The target is a DUF2846 domain-containing protein from Aquabacterium.

Target sequence: MTCISWHFRRHPPLAILALCALLGACSTPPASKRSAESEQCYRQGVMRTCTTAPPSTAGQIAAVHRLSPPPMDRARLLIVRNDWTDASGHATLRLDGKLLQETIPCSVLGVDVRPGQHRLQIDPAGSSTPASIQIGAGELQVWRAQRTREGERRRGFLLTPLDAGDARSLVQECRVLGLIDRSVP

Starting minibinder sequence: MSNFTQEFEFEDDEGQPLLGIPDYDNKLVKVVGEEGVEAMTIDEFFDRYLHNVEDNEPLMEVLYDFKDYVQ

This is the structural model for those sequences.
Amino acid sequence: MTCISWHFRRHPPLAILALCALLGACSTPPASKRSAESEQCYRQGVMRTCTTAPPSTAGQIAAVHRLSPPPMDRARLLIVRNDWTDASGHATLRLDGKLLQETIPCSVLGVDVRPGQHRLQIDPAGSSTPASIQIGAGELQVWRAQRTREGERRRGFLLTPLDAGDARSLVQECRVLGLIDRSVP
Amino acid sequence: MSNFTQEFEFEDDEGQPLLGIPDYDNKLVKVVGEEGVEAMTIDEFFDRYLHNVEDNEPLMEVLYDFKDYVQ
Repeated sequence: MTCISWHFRRHPPLAILALCALLGACSTPPASKRSAESEQCYRQGVMRTCTTAPPSTAGQIAAVHRLSPPPMDRARLLIVRNDWTDASGHATLRLDGKLLQETIPCSVLGVDVRPGQHRLQIDPAGSSTPASIQIGAGELQVWRAQRTREGERRRGFLLTPLDAGDARSLVQECRVLGLIDRSVP
Repeated sequence: MSNFTQEFEFEDDEGQPLLGIPDYDNKLVKVVGEEGVEAMTIDEFFDRYLHNVEDNEPLMEVLYDFKDYVQ
């Protein structure tokens, strides 16, 4: 046991406490703290994306990321916009004519629906929307929302179904926006 | 109006950390440093900072996406 190791232990704790006190003294008013606490942020490389959408619960996040099937009394759609370098593309999802949510770069939205026929729309639309969907009880389907790169560069979105082999990694890399229940009228 | 924001990290020639913020409403790039915030066009941003960001391919995709948007 040397005095050097003893002195280092004492100095680091004091330095940490002093730094915390300095940061606390320089802290912004509670109003700016409220704004920071309500935002959800995530990263892809050097990009940081932040949203004020309500956070998903841990259970919702896990269910979406694991591609968990819905209960047998409903069906589940996952809509993934995995591209994150295309933020200029603002897009709005609708299901059966009703607004779901505005999409966010590298995000996935889950929605539980009644088994049967549904219509999924994204605006601004590409050639593949609205998409007609047939989905059974207990079934999960994943659909990709993707900016079109057609020659006119119209900035519309395509909706395409994904098989399980393509879907898992795209869904797991992205922020879960929510898991909404639209299975009851 | 947008329900999200994005920002990117980069450095100036002296290694000082900077934040770039594409402002889609005003069609400007905001650059945030220790001295404050400076708003500039994407062409002005490239004139000053292209050499600081050009090796980052995903970031260049973001910047070209923004450039296409503002044209």

All structures and binding outcomes here are computed predictions, with no measured affinities behind them.

What happens when the starting binder, the first parent, receives Leu59 to Ile and Asp68 to His? Both lie in its second helix, where Leu59 rests on target Val46 and Asp68 has no lasting target contact.

Prediction: Computed binding goes down sharply. Ile59 still meets Val46, but the binder shifts, and its Phe4, Glu7 and Tyr24 each lose a packing contact. Neither substitution can be blamed separately.

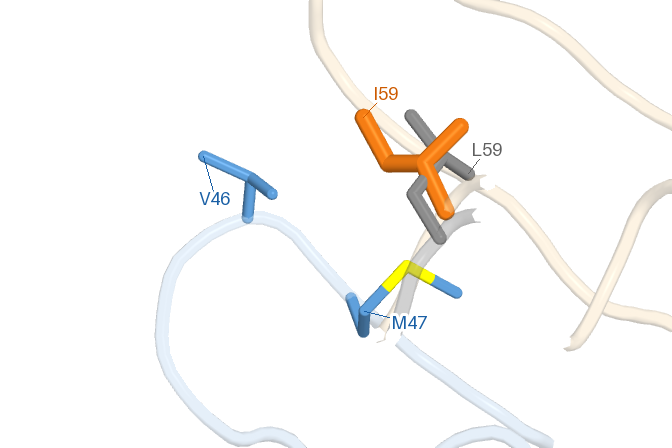
Leu59 to Ile near target Val46 and Met47, with the old side chain gray, the new one orange and target residues blue. These views use one predicted model apiece and draw its polar contacts as dashes; some don't hold up in repeat predictions, and the text doesn't count them.

How does Leu59 to Met fare alone, at that same contact with target Val46?

Prediction: The mutant is expected to reduce affinity greatly. Met59 keeps the contact while the binder moves. The contacts do not explain the loss, though leucine's shape may matter as well as its hydrophobicity.

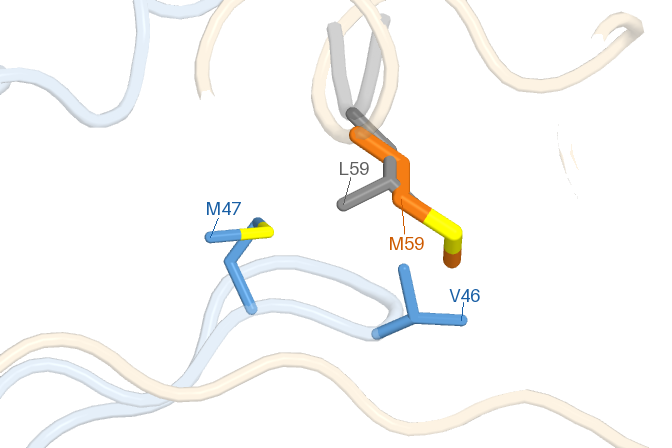
Leu59 to Met beside target Val46 and Met47.

What about Asn3 to Arg with Phe4 to Leu? In the binder's opening loop, Asn3 touches target Glu102 and hydrogen-bonds through its backbone to Thr51. Phe4, in the first strand, lies against target Thr49, Ala87, Ile104 and Pro105.

Prediction: The pair underperforms badly in silico. Leu4 keeps Thr49 and Ile104, reaches His90 and forms a backbone hydrogen bond to Glu102, but Arg3 only grazes the target. A loosened loop could be responsible, although the two effects cannot be separated.

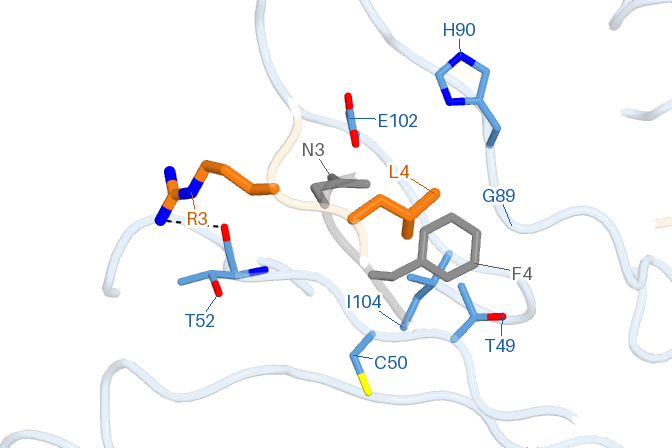
Phe4 to Leu and Asn3 to Arg near target Thr49, Thr52, Glu102 and Ile104.

What follows from Phe8 to Pro with Asp65 to Glu? Phe8, in the binder's first strand, contacts target Met47. Asp65, in its second helix, touches target Asp86, hydrogen-bonds to Ser88 and forms a salt bridge with Arg147.

Prediction: Computed binding falls steeply, and the mutant cannot be placed reliably on the target. Proline lacks a backbone NH and may disrupt the strand that pairs with the target, while the longer acid could also contribute.

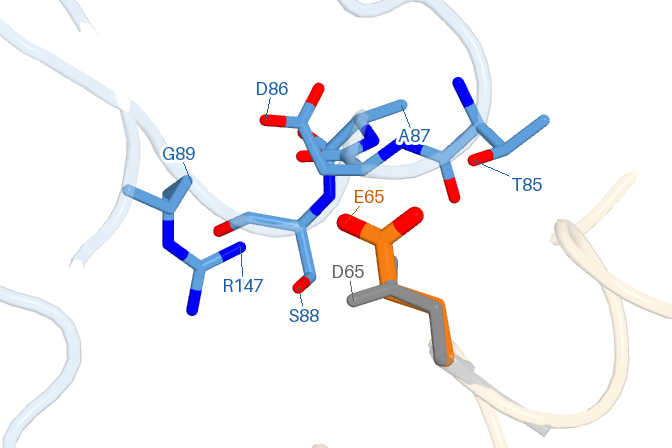
Asp65 to Glu, overlaid on the parent's position near target Asp86, Ser88 and Arg147.

Suppose Asp65 to Glu comes with Glu61 to Asp instead. Given that Glu61, one helical turn earlier, touches and hydrogen-bonds to target Thr85, what results?

Prediction: This combination is predicted to impair binding severely. Asp61 pairs with target Arg149, and Glu65 with Arg147 and Arg154, but the hydrogen bonds to Thr85 and Ser88 disappear. Extra salt bridges apparently do not guarantee a better fit.

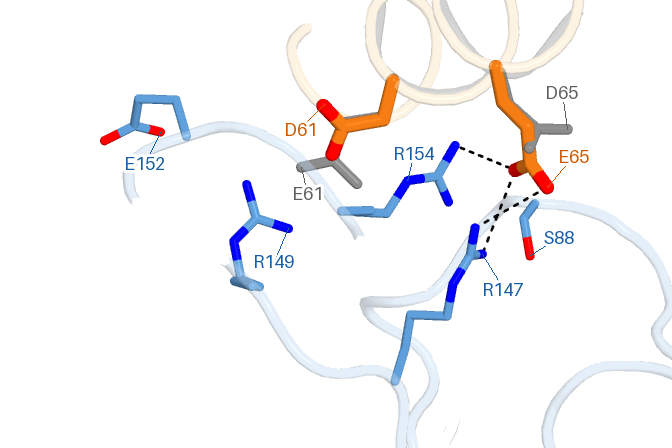
Asp65 to Glu and Glu61 to Asp near target Ser88, Arg147, Arg149 and Arg154.

What does Phe4 to Val do, replacing the ring that lies on target Thr49, Ala87, Ile104 and Pro105?

Prediction: It is expected to enhance affinity, and the mutant becomes the parent. Val4 sits against target Thr51, Glu102 and Ile104, with a backbone hydrogen bond to Glu102. As the binder resettles, its Ser2 bonds to Glu102, its Gln6 bonds to the Ala87 backbone and its Tyr24 meets His90. A small, beta-branched side chain favors a strand and probably lets this one seat more snugly.

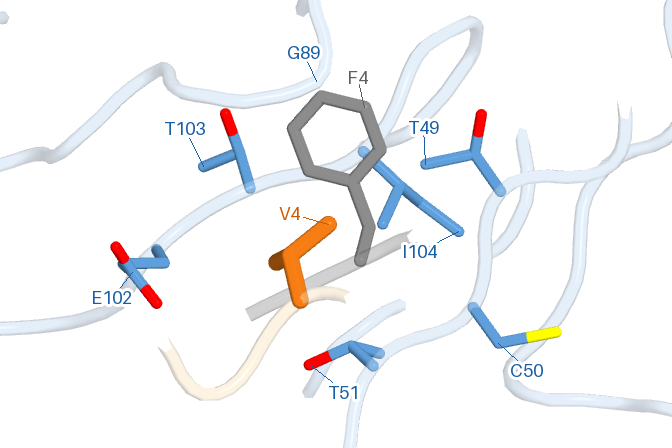
Phe4 to Val among target Thr49, Thr51, Glu102 and Ile104.

How does this parent respond to Pro17 to Gln with Glu61 to Arg? Pro17, in the binder's second strand, has no persistent target contact, while Glu61 now forms a salt bridge with target Arg149.

Prediction: The mutant underperforms in silico. Gln17 also stays off the target. Arg61 hydrogen-bonds to Thr85 but brings positive charge close to Arg149. Repulsion is a plausible cause, though an effect of Gln17 on the fold is not excluded.

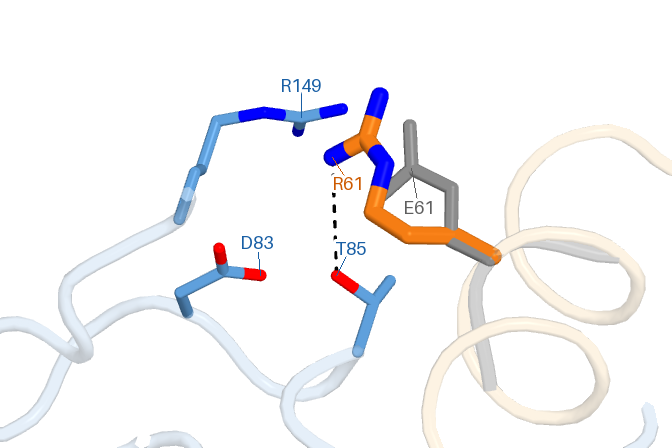
Glu61 to Arg near target Asp83, Thr85 and Arg149.

What comes of Val62 to Leu with Asp65 to Tyr in the second helix? Val62 touches target Met47 and Ala87, and Asp65 pairs with Arg147.

Prediction: Computed binding goes down. Leu62 keeps both neighbors, and Tyr65 lies against target Ser88, Pro124 and Arg147. The salt bridge is gone, however, and binder Tyr69 leaves target His90. The added bulk may not repay the lost charge.

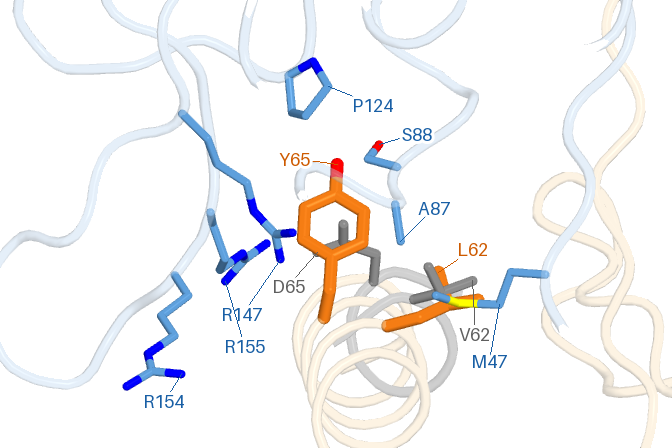
Asp65 to Tyr and Val62 to Leu near target Met47, Ala87, Pro124 and Arg147.

What is the effect of Tyr24 to Phe, in a binder loop that leans on target His90?

Prediction: The substitution is predicted to impair binding. Phe24 still touches His90, but the binder shifts and its Val4 loses target Thr51. The hydroxyl seems useful, for reasons the contacts leave unclear.

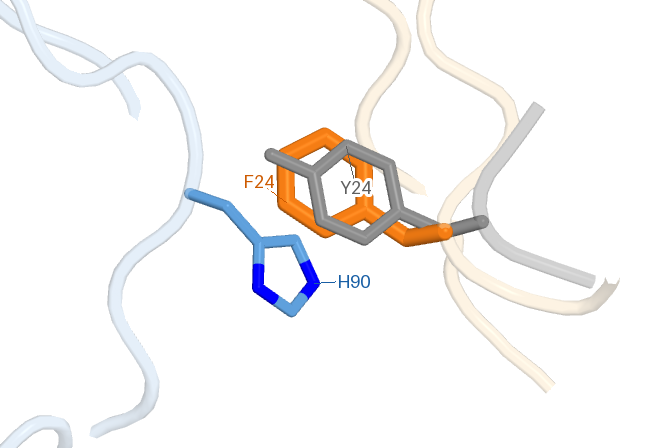
Tyr24 to Phe beside target His90.

Where does Asn3 to Glu with Glu61 to Asp lead? In this parent, the Asn3 backbone hydrogen-bonds to target Thr52 and Glu102, and Glu61 pairs with Arg149.

Prediction: This mutant outperforms the parent in silico and replaces it. Glu3 keeps backbone bonds to both partners, adds a hydrogen bond to target Gln101 and touches Ala53. Asp61 bridges to both Arg149 and Arg155. Either substitution could supply the gain, and the earlier loss with Asp61 may have reflected its partner Glu65 or the presence of Phe4.

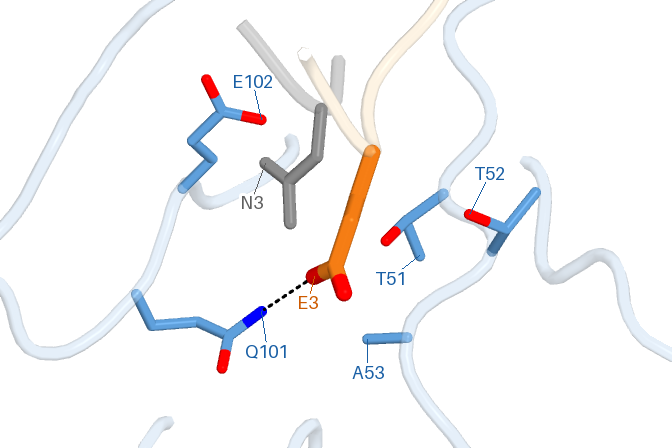
Asn3 to Glu near target Thr52, Ala53, Gln101 and Glu102.

With Leu59 now resting on target Met47, what does Leu59 to Ala do?

Prediction: It is expected to reduce affinity drastically, and no dependable bound arrangement emerges. Alanine probably leaves a hydrophobic gap. Since methionine also fared poorly, both size and shape seem to count here.

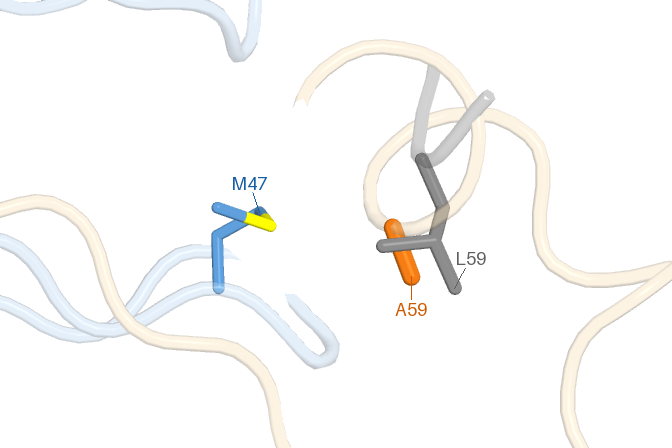
Leu59 to Ala beside target Met47.

How do Glu3 to Lys and Pro58 to Asp act together? Glu3 contacts target Thr52, Ala53, Gln101 and Glu102, while Pro58, in the second helix, only brushes Met47, Thr85 and Ala87.

Prediction: Computed binding drops a long way. Lys3 holds only Thr52, binder Ser2 loses its bond to target Glu102, and Asp58 hydrogen-bonds to target Gln44. This mutant alone cannot show which change matters.

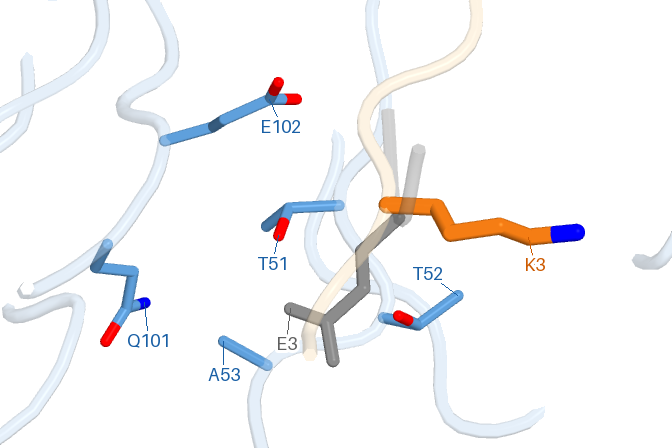
Glu3 to Lys near target Thr52, Ala53, Gln101 and Glu102.

What if Phe8 to Leu accompanies Asp65 to Met? Phe8 now just skims target Val46 and Met47, and Asp65 retains its salt bridge with Arg147.

Prediction: The pair is predicted to impair binding heavily, leaving no credible docked structure. Methionine cannot replace the charge pairing, and Phe8 may support the binder's own fold, so either could be at fault.

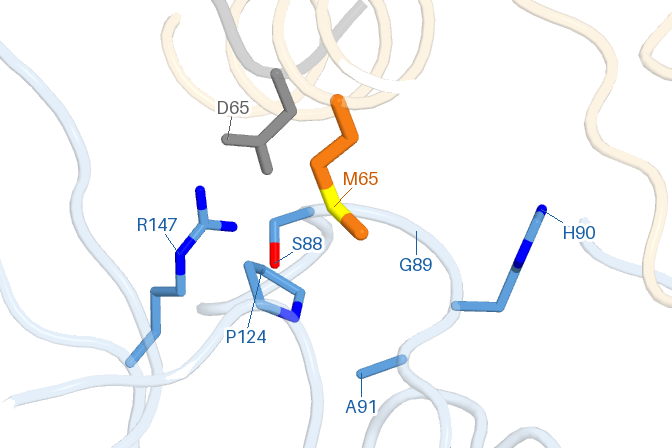
Asp65 to Met near target Ser88, Pro124 and Arg147.

What does Glu3 to Lys do by itself to a loop that contacts target Thr52, Ala53, Gln101 and Glu102?

Prediction: Computed binding is essentially unchanged, and the parent stays. Lys3 keeps its backbone bonds to Thr52, while binder Ser2 trades target Glu102 for Ala53. The Glu3 side chain therefore looks dispensable, which hints that Asp61 supplied the earlier gain.

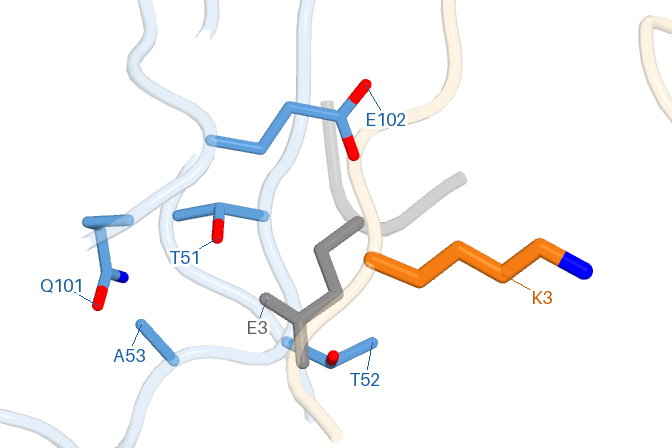
Glu3 to Lys on its own, near target Thr52, Gln101 and Glu102.

What about Gln6 to Met in the first strand? Gln6 lies against target Thr49 and hydrogen-bonds both to it and to the Ala87 backbone.

Prediction: The mutant underperforms by a wide margin in silico. Met6 touches target Met47 but makes neither hydrogen bond, and binder Ser2 and Glu3 let go of target Glu102. The glutamine amide probably ties the target's strand and neighboring loop to the binder in a way a nonpolar chain cannot.

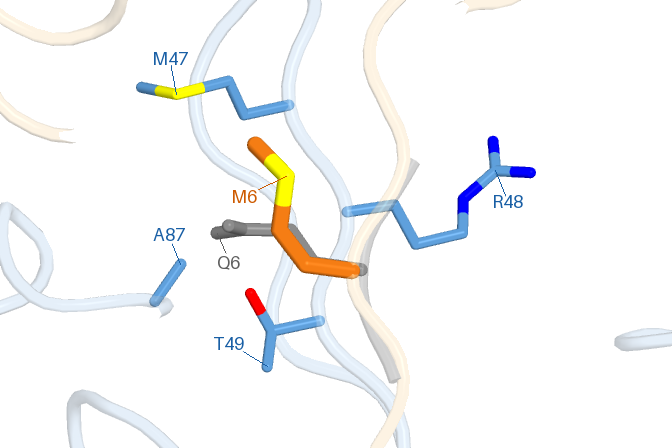
Gln6 to Met near target Met47, Thr49 and Ala87.

How does Pro58 to Asp fare alone, given proline's faint contact with target Met47, Thr85 and Ala87?

Prediction: It is expected to reduce affinity, despite a new hydrogen bond from Asp58 to target Gln44. Proline may help shape the helix, or a charge may sit poorly near Met47. The loss is smaller than with Lys3 present, so the two substitutions seem to compound.

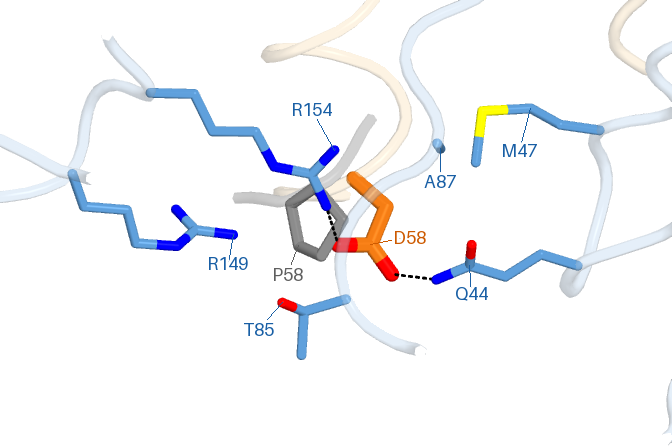
Pro58 to Asp near target Gln44, Met47, Thr85 and Ala87.

What happens with Val4 to Phe, restoring the original residue? Val4 currently touches target Gly89, Glu102 and Ile104, and its backbone bonds to Glu102.

Prediction: Computed binding goes down steeply. The ring regains target Ala87 and Pro105, but the backbone bond to Glu102 is lost, as is the bond from binder Gln6 to Ala87. This mirrors the gain with valine and suggests that the ring pushes the strand out of its better position.

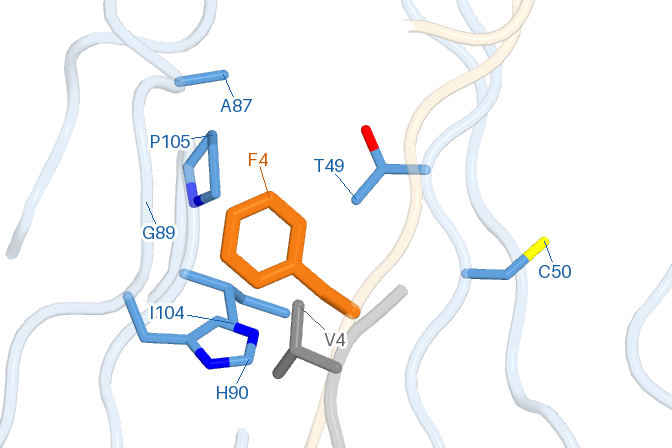
Val4 to Phe among target Ala87, Gly89, Ile104 and Pro105.

What results from Glu7 to Lys with Asp65 to Asn? Glu7, in the first strand, meets target Arg48 through packing, a backbone hydrogen bond and a salt bridge, while Asp65 pairs with Arg147.

Prediction: The mutant is predicted to impair binding greatly. Lys7 keeps only the backbone bond, and Asn65 hardly reaches Arg147 or Arg154. Losing two salt bridges is the likely reason, though their shares are unknown.

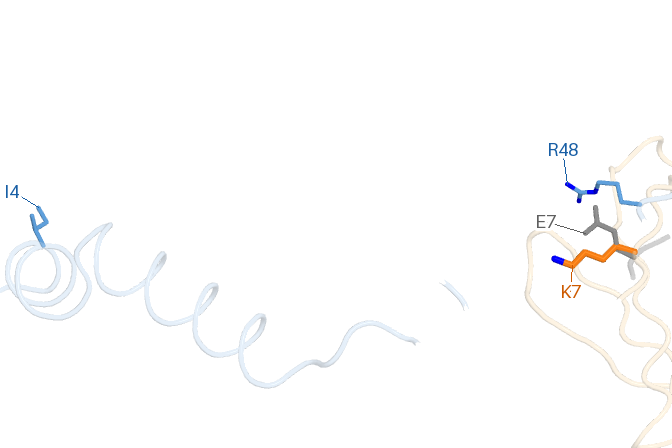
Glu7 to Lys near target Ile4 and Arg48.

The best design overall carries Asn3 to Glu, Phe4 to Val and Glu61 to Asp. It outperforms the starting binder in silico, and its interface is modelled with confidence.

Final sequence: MSEVTQEFEFEDDEGQPLLGIPDYDNKLVKVVGEEGVEAMTIDEFFDRYLHNVEDNEPLMDVLYDFKDYVQ

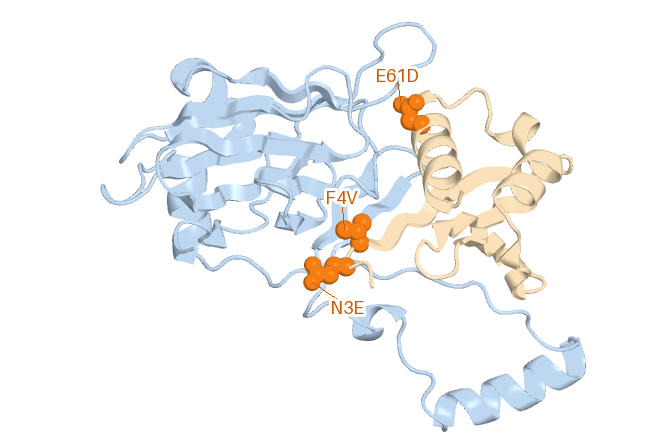
The final complex, with the target pale blue, the binder pale orange and side chains that differ from the start as orange spheres.

The predictions favor a binder that pairs its backbone along the target's strand, with binder positions 3, 5, 7 and 9 bonding to target Thr52, Cys50, Arg48 and Val46. Along this stretch they prefer a small valine at 4 against target Ile104, and glutamine at 6 to bond with Thr49 and Ala87. Position 3 accepts either charge.

They also favor acids facing the target's arginines: Glu7 at Arg48, Asp61 at Arg149 and Arg155, and Asp65 at Arg147. Every mutant that replaced Asp65 lost predicted binding, though each carried a second substitution. Binder Leu59 on target Met47, Val62 on Ala87, and Tyr24 and Tyr69 on His90 complete the packing.

The computed results argue against a ring at 4, methionine at 6, aspartate at 58, phenylalanine at 24 and replacing Leu59. Less directly, they warn against proline in the pairing strand and positive charges opposite the target's arginines.